The target was an endo-1,4-beta-xylanase from Panaeolus cyanescens.

Target sequence: MQLVSLLITTLLSASASLASPAGSKLVSRASTPNSYGVSNGFYYRWWTDGQGHSNATYTNGPGGSYTVDWTNSQGDLYGGKGWATSSPTRVAHYEGTFQPNGNAYLSLYGLNKSPYGDYRVLESYGTYNPTDYYPILGQVTCDGATYDVIDIIRYPEGLEPIIHQFYSVRNPKLPNGYVEGSIDLACHLAGWASLGLNVEVDTAYWQVVITEGYSSSGYSNITIS

Starting nanobody sequence: EVQLVESGGGLVQAGGSLRLSCAASGRTFDINLIGWFRQAPGKERTFVARITWIGGDTYYADSVKGRFTISRDNAKNTVYLQMNSLKPEDTAIYYCAALELGGFKPEYRYWGQGTQVTVSS

Folding the sequences together gives this model.
């Protein structure tokens, strides 16, 4: 086809002279707006960092179920169901499908009051395993599985205060596709304490079985109880 | 989608006091904490104090501990920085910022415009 024909179909590639309604196509997609609330008795969170041209859809389903479906997202997102207030003795059960395509997590997530930050009991992940990049401090055995423990220390803006992100990373991870498990948080807290990590859960904040994605695609359909 | 607006800056003599305000609006349910930062001319921005959005737990830089107090008025979605015993070296533009912990990397995602504090000797 001649350049003009390609310009009609591809003004996308030409300098200012050729035939694309530039710009408008780049922002025509929208993710589900950030929100939180209660769905069928379970607290839920849905969040994106507002980046990129992704189509990220969060849907609350019946009971404790939710889905996240995202394609070519740029930046950070998370969604999931759980409880509006955390319990250090939470036993979270989940079942469903986790199908990452790229960097994604399936975890129990909550916040630390001390040391300040958050934690994840990471049941499965896509292409990024955080234990490849941070020293493993030891292992804990919970719910019939072994978890590698890491403490990722962050310095937002390069300054105090520091942020601690504690992980129990399931080894082996649950495979892509069908997933099922229980997460006894008290077991992980005790295991972390035995490694010298004295984590106080922030009981005023929410606690969810969460799907996260970072610059990736994927699908999850998770029911919690 | 969170907006932060600082106010309360001005000119004050050494030994004096000022109270800065950081009013938050929009999707404040995403905020985990509010931090105050300051930037003197020709210097890097530095941390001053922070308060958790829920629970009100505070933390201070050593340079301001005992002189500055951070607090929150839950009804107004406003964080305050009470600055007492001000020194010329406290002269800076003061910024408030909201930190979000969710996601892969915690960061101060939303920043106010800044308010000037000038402490004359």
């Amino acid at each position: 086809m001649q350049l003009v024909s390609l310009l009609i179909t591809t003004l996308l590639s030409a300098s200012a002279s050729l035939a694309s309604p530039a710009g408008s196509k780049l922002v025509s997609r929208a993710s589900t707006p950030n929100s939180y609330g209660v769905s069928n008795g379970f607290y839920y969170r849905w969040w994106t960092d507002g980046q990129g041209h992704s189509n990220a859809t969060y849907t609350n389903g019946p009971g404790g179920s939710y889905t996240v479906d995202w394609t070519n997202s740029q930046g950070d997102l998370y969604g999931g169901k759980g409880w509006a207030t955390s319990s250090p003795t939470r036993v979270a059960h989940y079942e469903g499908t986790f199908q990452p395509n790229g960097n994604a997590y399936l975890s129990l997530y909550g916040l630390n009051k001390s040391p300040y930050g958050d934690y994840r009991v990471l049941e499965s992940y896509g292409t990024y395993n955080p234990t490849d990049y941070y020293p493993i401090l030891g292992q804990v055995t919970c719910d019939g599985a072994t978890y590698d423990v890491i403490d990722i220390i962050r310095y937002p803006e390069g300054l105090e205060p520091i942020i601690h992100q504690f992980y129990s990373v399931r080894n082996p991870k649950l495979p892509n596709g069908y997933v099922e498990g229980s997460i006894d948080l008290a077991c992980h807290l005790a295991g972390w304490a035995s490694l010298g990590l004295n984590v106080e859960v922030d009981t005023a904040y929410w606690q969810v079985v969460i799907t996260e994605g970072y610059s990736s695609s994927g699908y999850s359909n998770i029911t919690i109880s | 989608e969170v907006q932060l607006v600082e106010s309360g800056g001005g000119l004050v003599q050494a030994g004096g006091s000022l109270r800065l305000s950081c009013a938050a609006s929009g999707r404040t349910f995403d905020i985990n904490l509010i931090g105050w930062f300051r930037q003197a001319p020709g210097k890097e921005r530095t941390f001053v104090a922070r308060i958790t959005w829920i629970g009100g737990d505070t933390y201070y830089a050593d340079s301001v501990k005992g002189r500055f107090t951070i607090s929150r008025d839950n009804a107004k979605n406003t964080v305050y920085l009470q600055m007492n015993s001000l020194k010329p070296e406290d002269t800076a533009i003061y910024y408030c910022a909201a930190l979000e912990l969710g996601g892969f990397k915690p960061e101060y995602r939303y920043w106010g415009q800044g308010t000037q504090v000038t402490v004359s000797s």

The site combined target strands bearing aromatic and charged residues, including Trp47, Arg154 and Glu212, with loops around Tyr116, Pro156 and Tyr205. Numbering runs sequentially along each chain, without an antibody scheme. All structures and outcomes were computed, and none was confirmed by experiment.

## Mutant 1: K105Y

Binder Lys105, in CDR3, only grazed target Asp76. I'd call K105Y a predicted winner for binding, and it entered the parent sequence, the running best design. The tyrosine lay against target Arg154 and Tyr214, its ring probably covering surface that the flexible lysine had left unused.

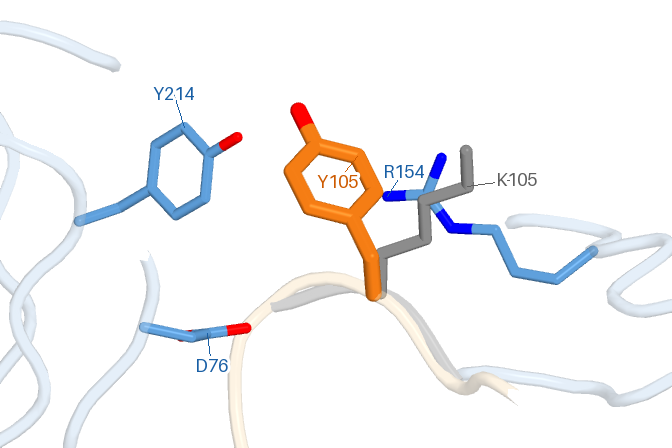
K105Y, with the old side chain gray, the new one orange, and target Asp76, Arg154 and Tyr214 blue. These views use one predicted model apiece and draw its polar contacts as dashes; the text counts only contacts that most of the models share.

## Mutant 2: P106Y

CDR3 Pro106 rested on target Arg154 and Ile163. P106Y was predicted to leave the nanobody binding far less tightly. Tyrosine hydrogen-bonded to target Asp118 and Gln165, but both it and binder Tyr105 lacked the earlier packing against Arg154. Proline's compact, rigid ring may have shaped the loop.

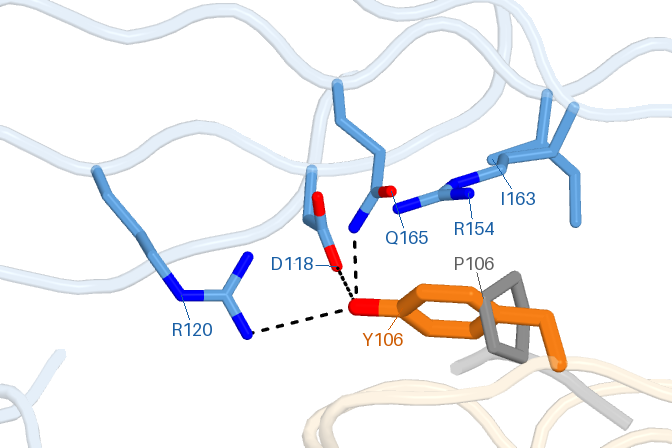
P106Y with target Asp118, Arg120, Arg154, Ile163 and Gln165.

## Mutant 3: D30I

CDR1 Asp30 formed a salt bridge with target Arg45, hydrogen-bonded to Asn34 and touched Trp47. The computed call on D30I was worse. Isoleucine merely brushed target Arg45, suggesting that a hydrocarbon could not replace those polar interactions.

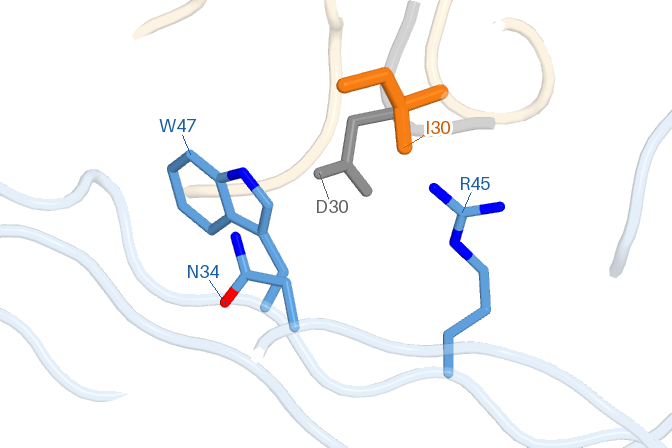
D30I with target Asn34, Arg45 and Trp47.

## Mutant 4: R27G, L33S, Y105G

In CDR1, Arg27 touched target Asn34 and Leu33 touched target Tyr116, while CDR3 Tyr105 covered target Arg154 and Tyr214. Modelled binding deteriorated versus the parent sequence. Serine hydrogen-bonded to Tyr116, but both glycines gave up their packing. Lost surface and looser loops were plausible causes, though no mutation was isolated.

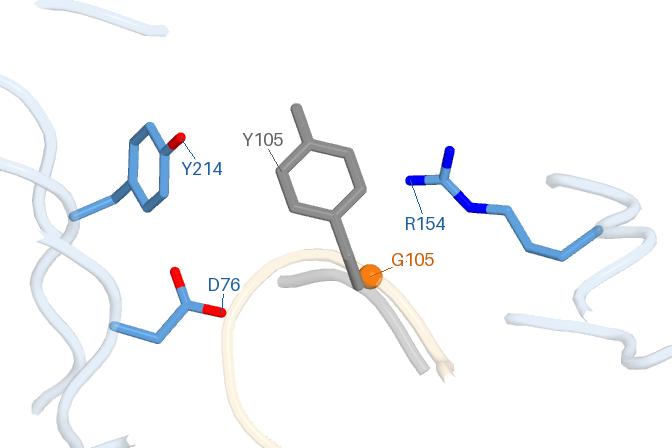
Y105G with target Asp76, Arg154 and Tyr214.

## Mutant 5: R109K

CDR3 Arg109 leaned on target Trp47. I'd call R109K neutral for predicted binding, and it was not kept. Lysine instead hydrogen-bonded to the backbone of target Asp49, apparently an even trade.

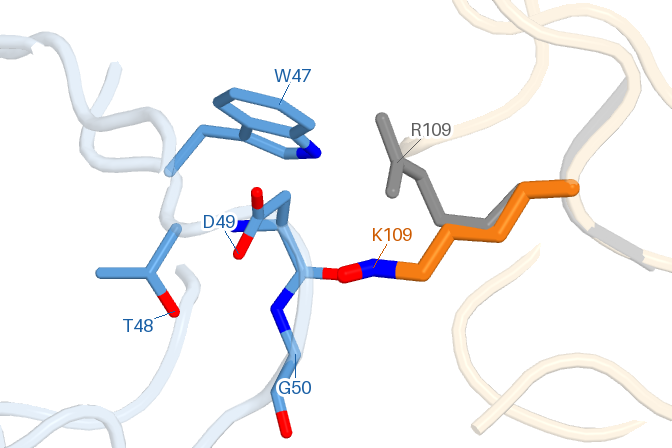
R109K with target Trp47, Thr48, Asp49 and Gly50.

## Mutant 6: N32D, R50F, L101H

CDR1 Asn32 hydrogen-bonded to target Tyr205, and CDR2 Arg50 skimmed target Tyr116 and Pro161. CDR3 Leu101 nestled among target Leu111, Tyr116, Gly117 and Ile163. The mutant was expected to bind less tightly.

Aspartate made a backbone hydrogen bond with Tyr205, and phenylalanine met Pro161, which binder Tyr59 released. Histidine kept leucine's neighbours and added hydrogen bonds to target Tyr109, Tyr116 and Asp118. Burying a polar ring may have cost more than these repaid, but the effects could not be separated.

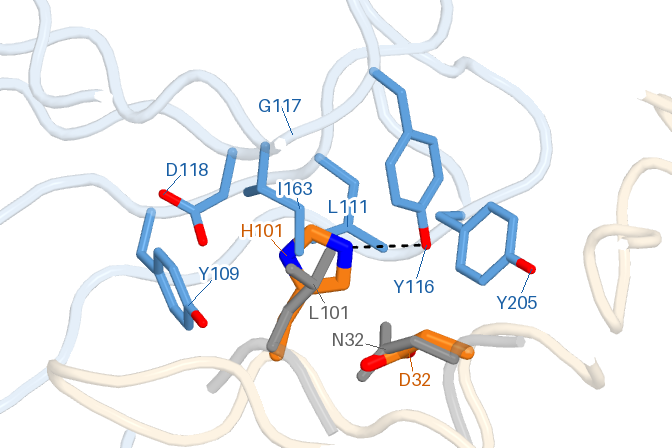
L101H and N32D with target Tyr109, Leu111, Tyr116, Asp118, Ile163 and Tyr205.

## Mutant 7: Y59K, F104H, P106D

CDR2 Tyr59 touched target Pro161. In CDR3, Phe104 sat among target Asp76, Asn103, Tyr105 and Glu212 through Tyr214, and Pro106 met target Arg154 and Ile163. The predicted verdict was far worse.

Lysine paired with target Glu160, and histidine hydrogen-bonded to Asp76 and Glu212. Aspartate bonded to target Gln165 but sat near the target's negative Asp118. Repulsion and the loss of proline may have outweighed the new bonds.

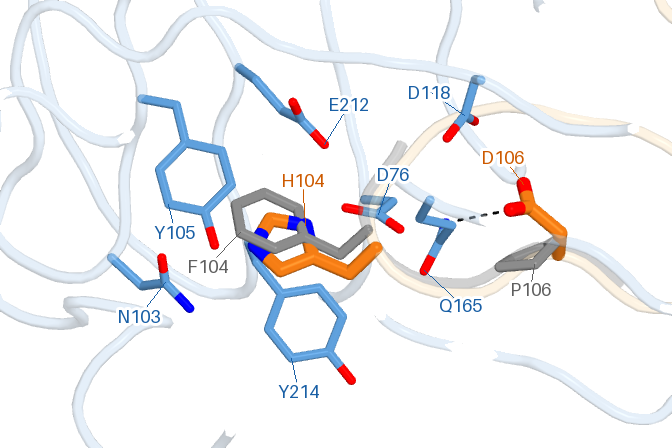
F104H and P106D with target Asp76, Asp118, Gln165, Glu212 and Tyr214.

## Mutant 8: E100V

CDR3 Glu100 touched and hydrogen-bonded to target Trp47. With E100V, computed binding held steady, and the parent sequence stayed. Valine found no lasting contact, and binder Asp30 lost its salt bridge. Both interactions seemed dispensable, so that bridge alone probably did not explain D30I.

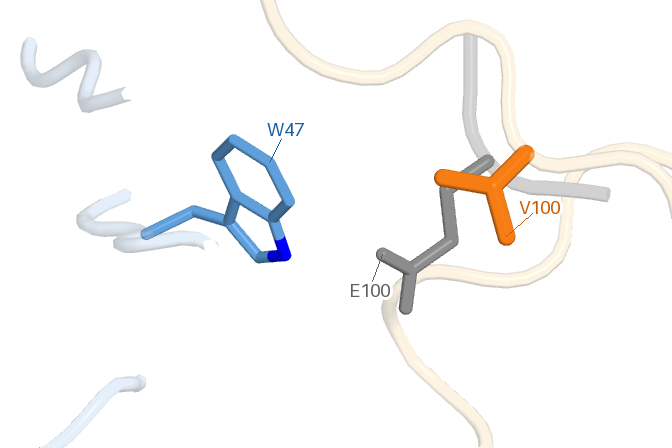
E100V with target Trp47.

## Mutant 9: I54W, G102Y, Y105H

CDR2 Ile54 touched target Ala204. In CDR3, Gly102 lightly brushed target Trp47, Asp76, Tyr78 and Tyr109, while binder Tyr105 lay on target Arg154 and Tyr214. I'd call this trio a heavy loser for predicted binding.

Tryptophan reached target Tyr205, and the new tyrosine lodged among the aromatics near the former glycine, bonding to target Glu212. Histidine scarcely reached Arg154, and binder Phe104 and Pro106 each lost some packing. Crowding of CDR3 or the loss of its Tyr105 could have been responsible.

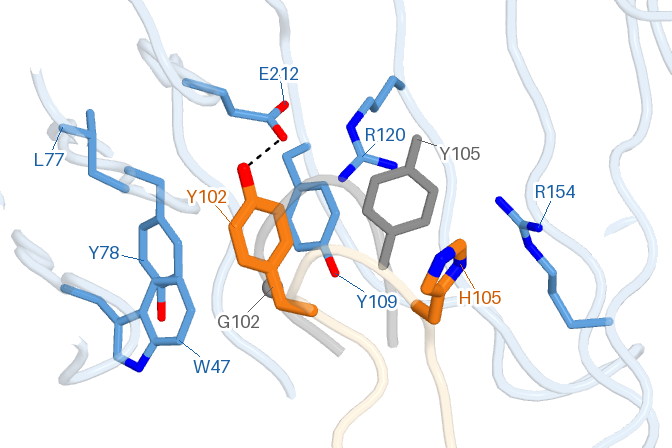
G102Y and Y105H with target Trp47, Tyr78, Tyr109, Arg154 and Glu212.

## Mutant 10: L99A

CDR3 Leu99 pressed against target Pro156. In the prediction, L99A left the nanobody binding far less tightly. Alanine made no stable contact, presumably being too short to preserve this hydrophobic support.

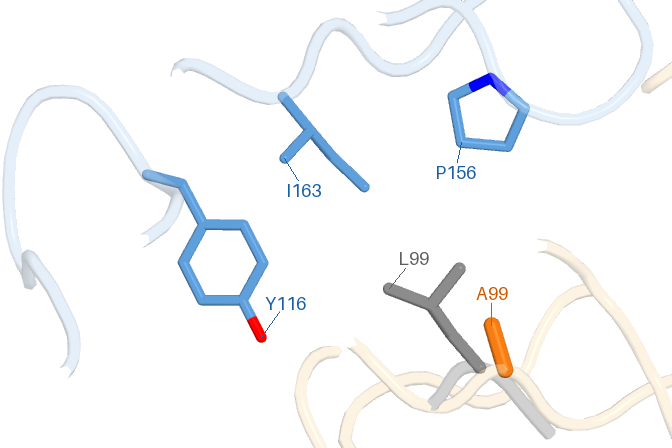
L99A with target Tyr116, Pro156 and Ile163.

## Mutant 11: N32L

CDR1 Asn32 shared a hydrogen bond with target Tyr205. The modelled call on N32L was far worse. Leucine contacted target Leu111 and Tyr205 and made a backbone hydrogen bond with Tyr116, but binder Leu101 lost target Tyr116 and Gly117. The newcomer may have displaced a more useful neighbour.

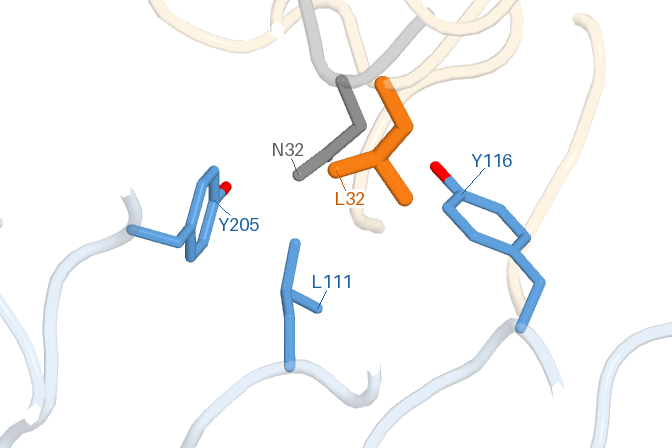
N32L with target Leu111, Tyr116 and Tyr205.

## Mutant 12: I54V

CDR2 Ile54 rested on target Ala204. Predicted binding was about level after I54V, which was not kept. Valine retained the contact, so isoleucine's extra carbon seemed to add little.

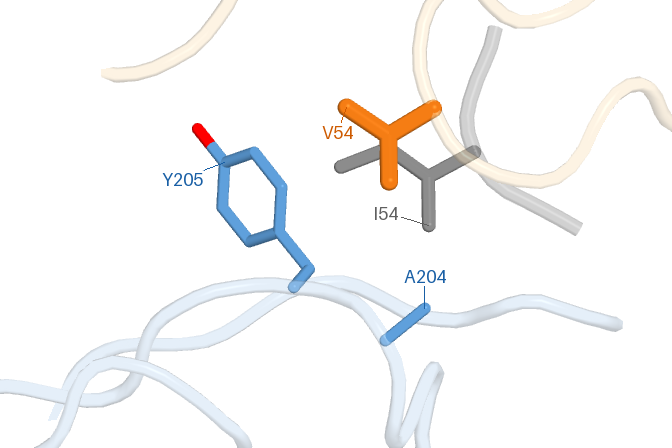
I54V with target Ala204 and Tyr205.

## Mutant 13: N32D, I54L, F104R

Binder Asn32 bonded to target Tyr205, binder Ile54 touched target Ala204, and binder Phe104 occupied the pocket containing target Asp76 and Glu212. I'd call the combination a predicted winner, and it became the parent sequence.

Arginine formed a salt bridge with Glu212, hydrogen-bonded to target Asn103 and stayed against target Tyr105, with backbone hydrogen bonds to target Asp76, Arg154 and Gln165. Aspartate and leucine each made a backbone hydrogen bond with Tyr205. A positive charge plausibly suited the acidic pocket, although the gain belonged to the set.

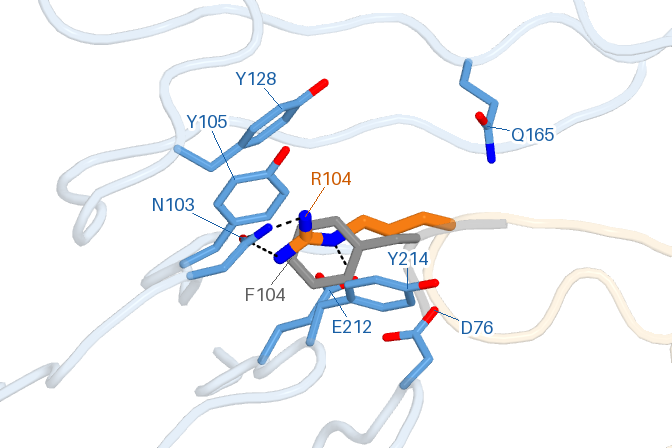
F104R with target Asp76, Asn103, Tyr105, Gln165 and Glu212.

## Mutant 14: L54I, R104F, Y105K

These reversions left only N32D from the earlier changes. Binder Leu54 had engaged target Tyr205, binder Arg104 had paired with target Glu212, and binder Tyr105 had covered target Arg154 and Tyr214. Computed binding was less tight than for the parent sequence.

Isoleucine kept the Tyr205 contacts, but phenylalanine refilled the pocket without a salt bridge and lysine hardly reached target Asp76. That pointed tentatively to the CDR3 reversions.

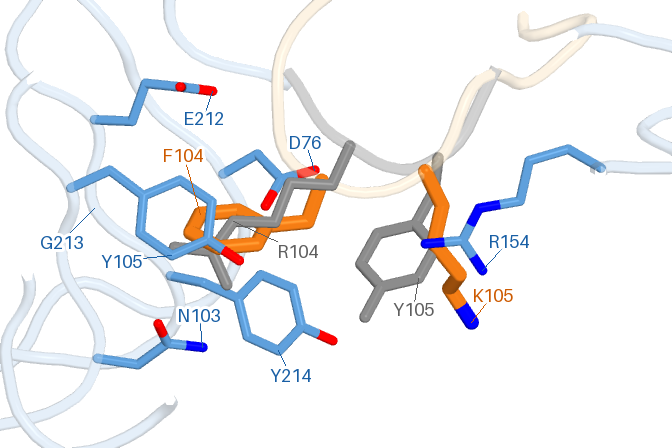
R104F and Y105K with target Asp76, Asn103, Tyr105, Arg154, Glu212 and Tyr214.

## Mutant 15: G55Y

CDR2 Gly55 made only glancing contact with target Ala204 and Tyr205. The predicted call on G55Y was better, and it was kept. Tyrosine lay against target Lys113 and Asp202 and hydrogen-bonded to the latter, probably extending the interface. Elsewhere, salt bridges returned between binder Asp30 and target Arg45, and between framework Arg45 and target Glu157, while binder Asp32 lost its bond to Tyr205.

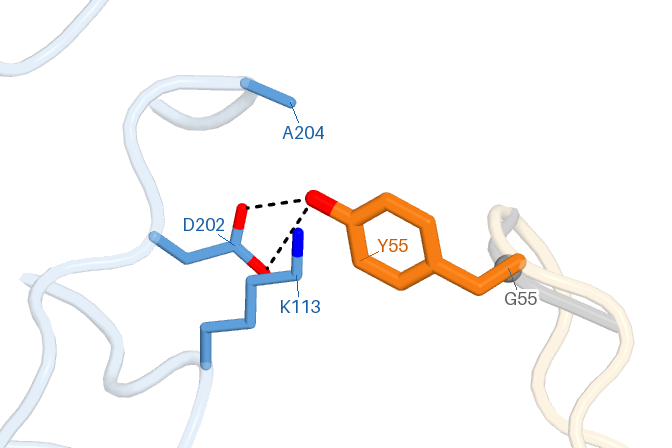
G55Y, with the old binder laid onto the new pose, beside target Lys113, Asp202 and Ala204.

## Final design

The best design carried N32D, I54L, G55Y, F104R and K105Y. It was predicted to bind far better than the start, with a confidently modelled interface.

Final sequence: EVQLVESGGGLVQAGGSLRLSCAASGRTFDIDLIGWFRQAPGKERTFVARITWLYGDTYYADSVKGRFTISRDNAKNTVYLQMNSLKPEDTAIYYCAALELGGRYPEYRYWGQGTQVTVSS

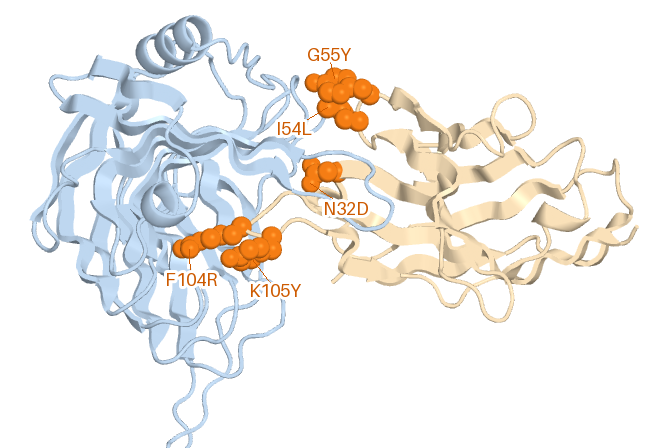
The final complex, with the target pale blue, the binder pale orange and side chains that differ from the start as orange spheres.

The predictions favored an interface carried by the binder's CDR3: leucines at 99 and 101 against nonpolar patches, proline at 106, tyrosine at 105 over target Arg154 and Tyr214, and probably arginine at 104 beside target Glu212. Around this core, they favored aspartate at binder position 30, an aliphatic residue at 54 and tyrosine at 55. Binder positions 100 and 109 tolerated the mutations tried.

They disfavored shortening binder Leu99, replacing Pro106, and placing hydrophobic side chains at 30 or 32. Less certainly, because the mutations came in groups, they disfavored histidine at 101, bulk at 102 and negative charge near target Asp118. Added hydrogen bonds often failed to improve predicted binding when existing packing was lost.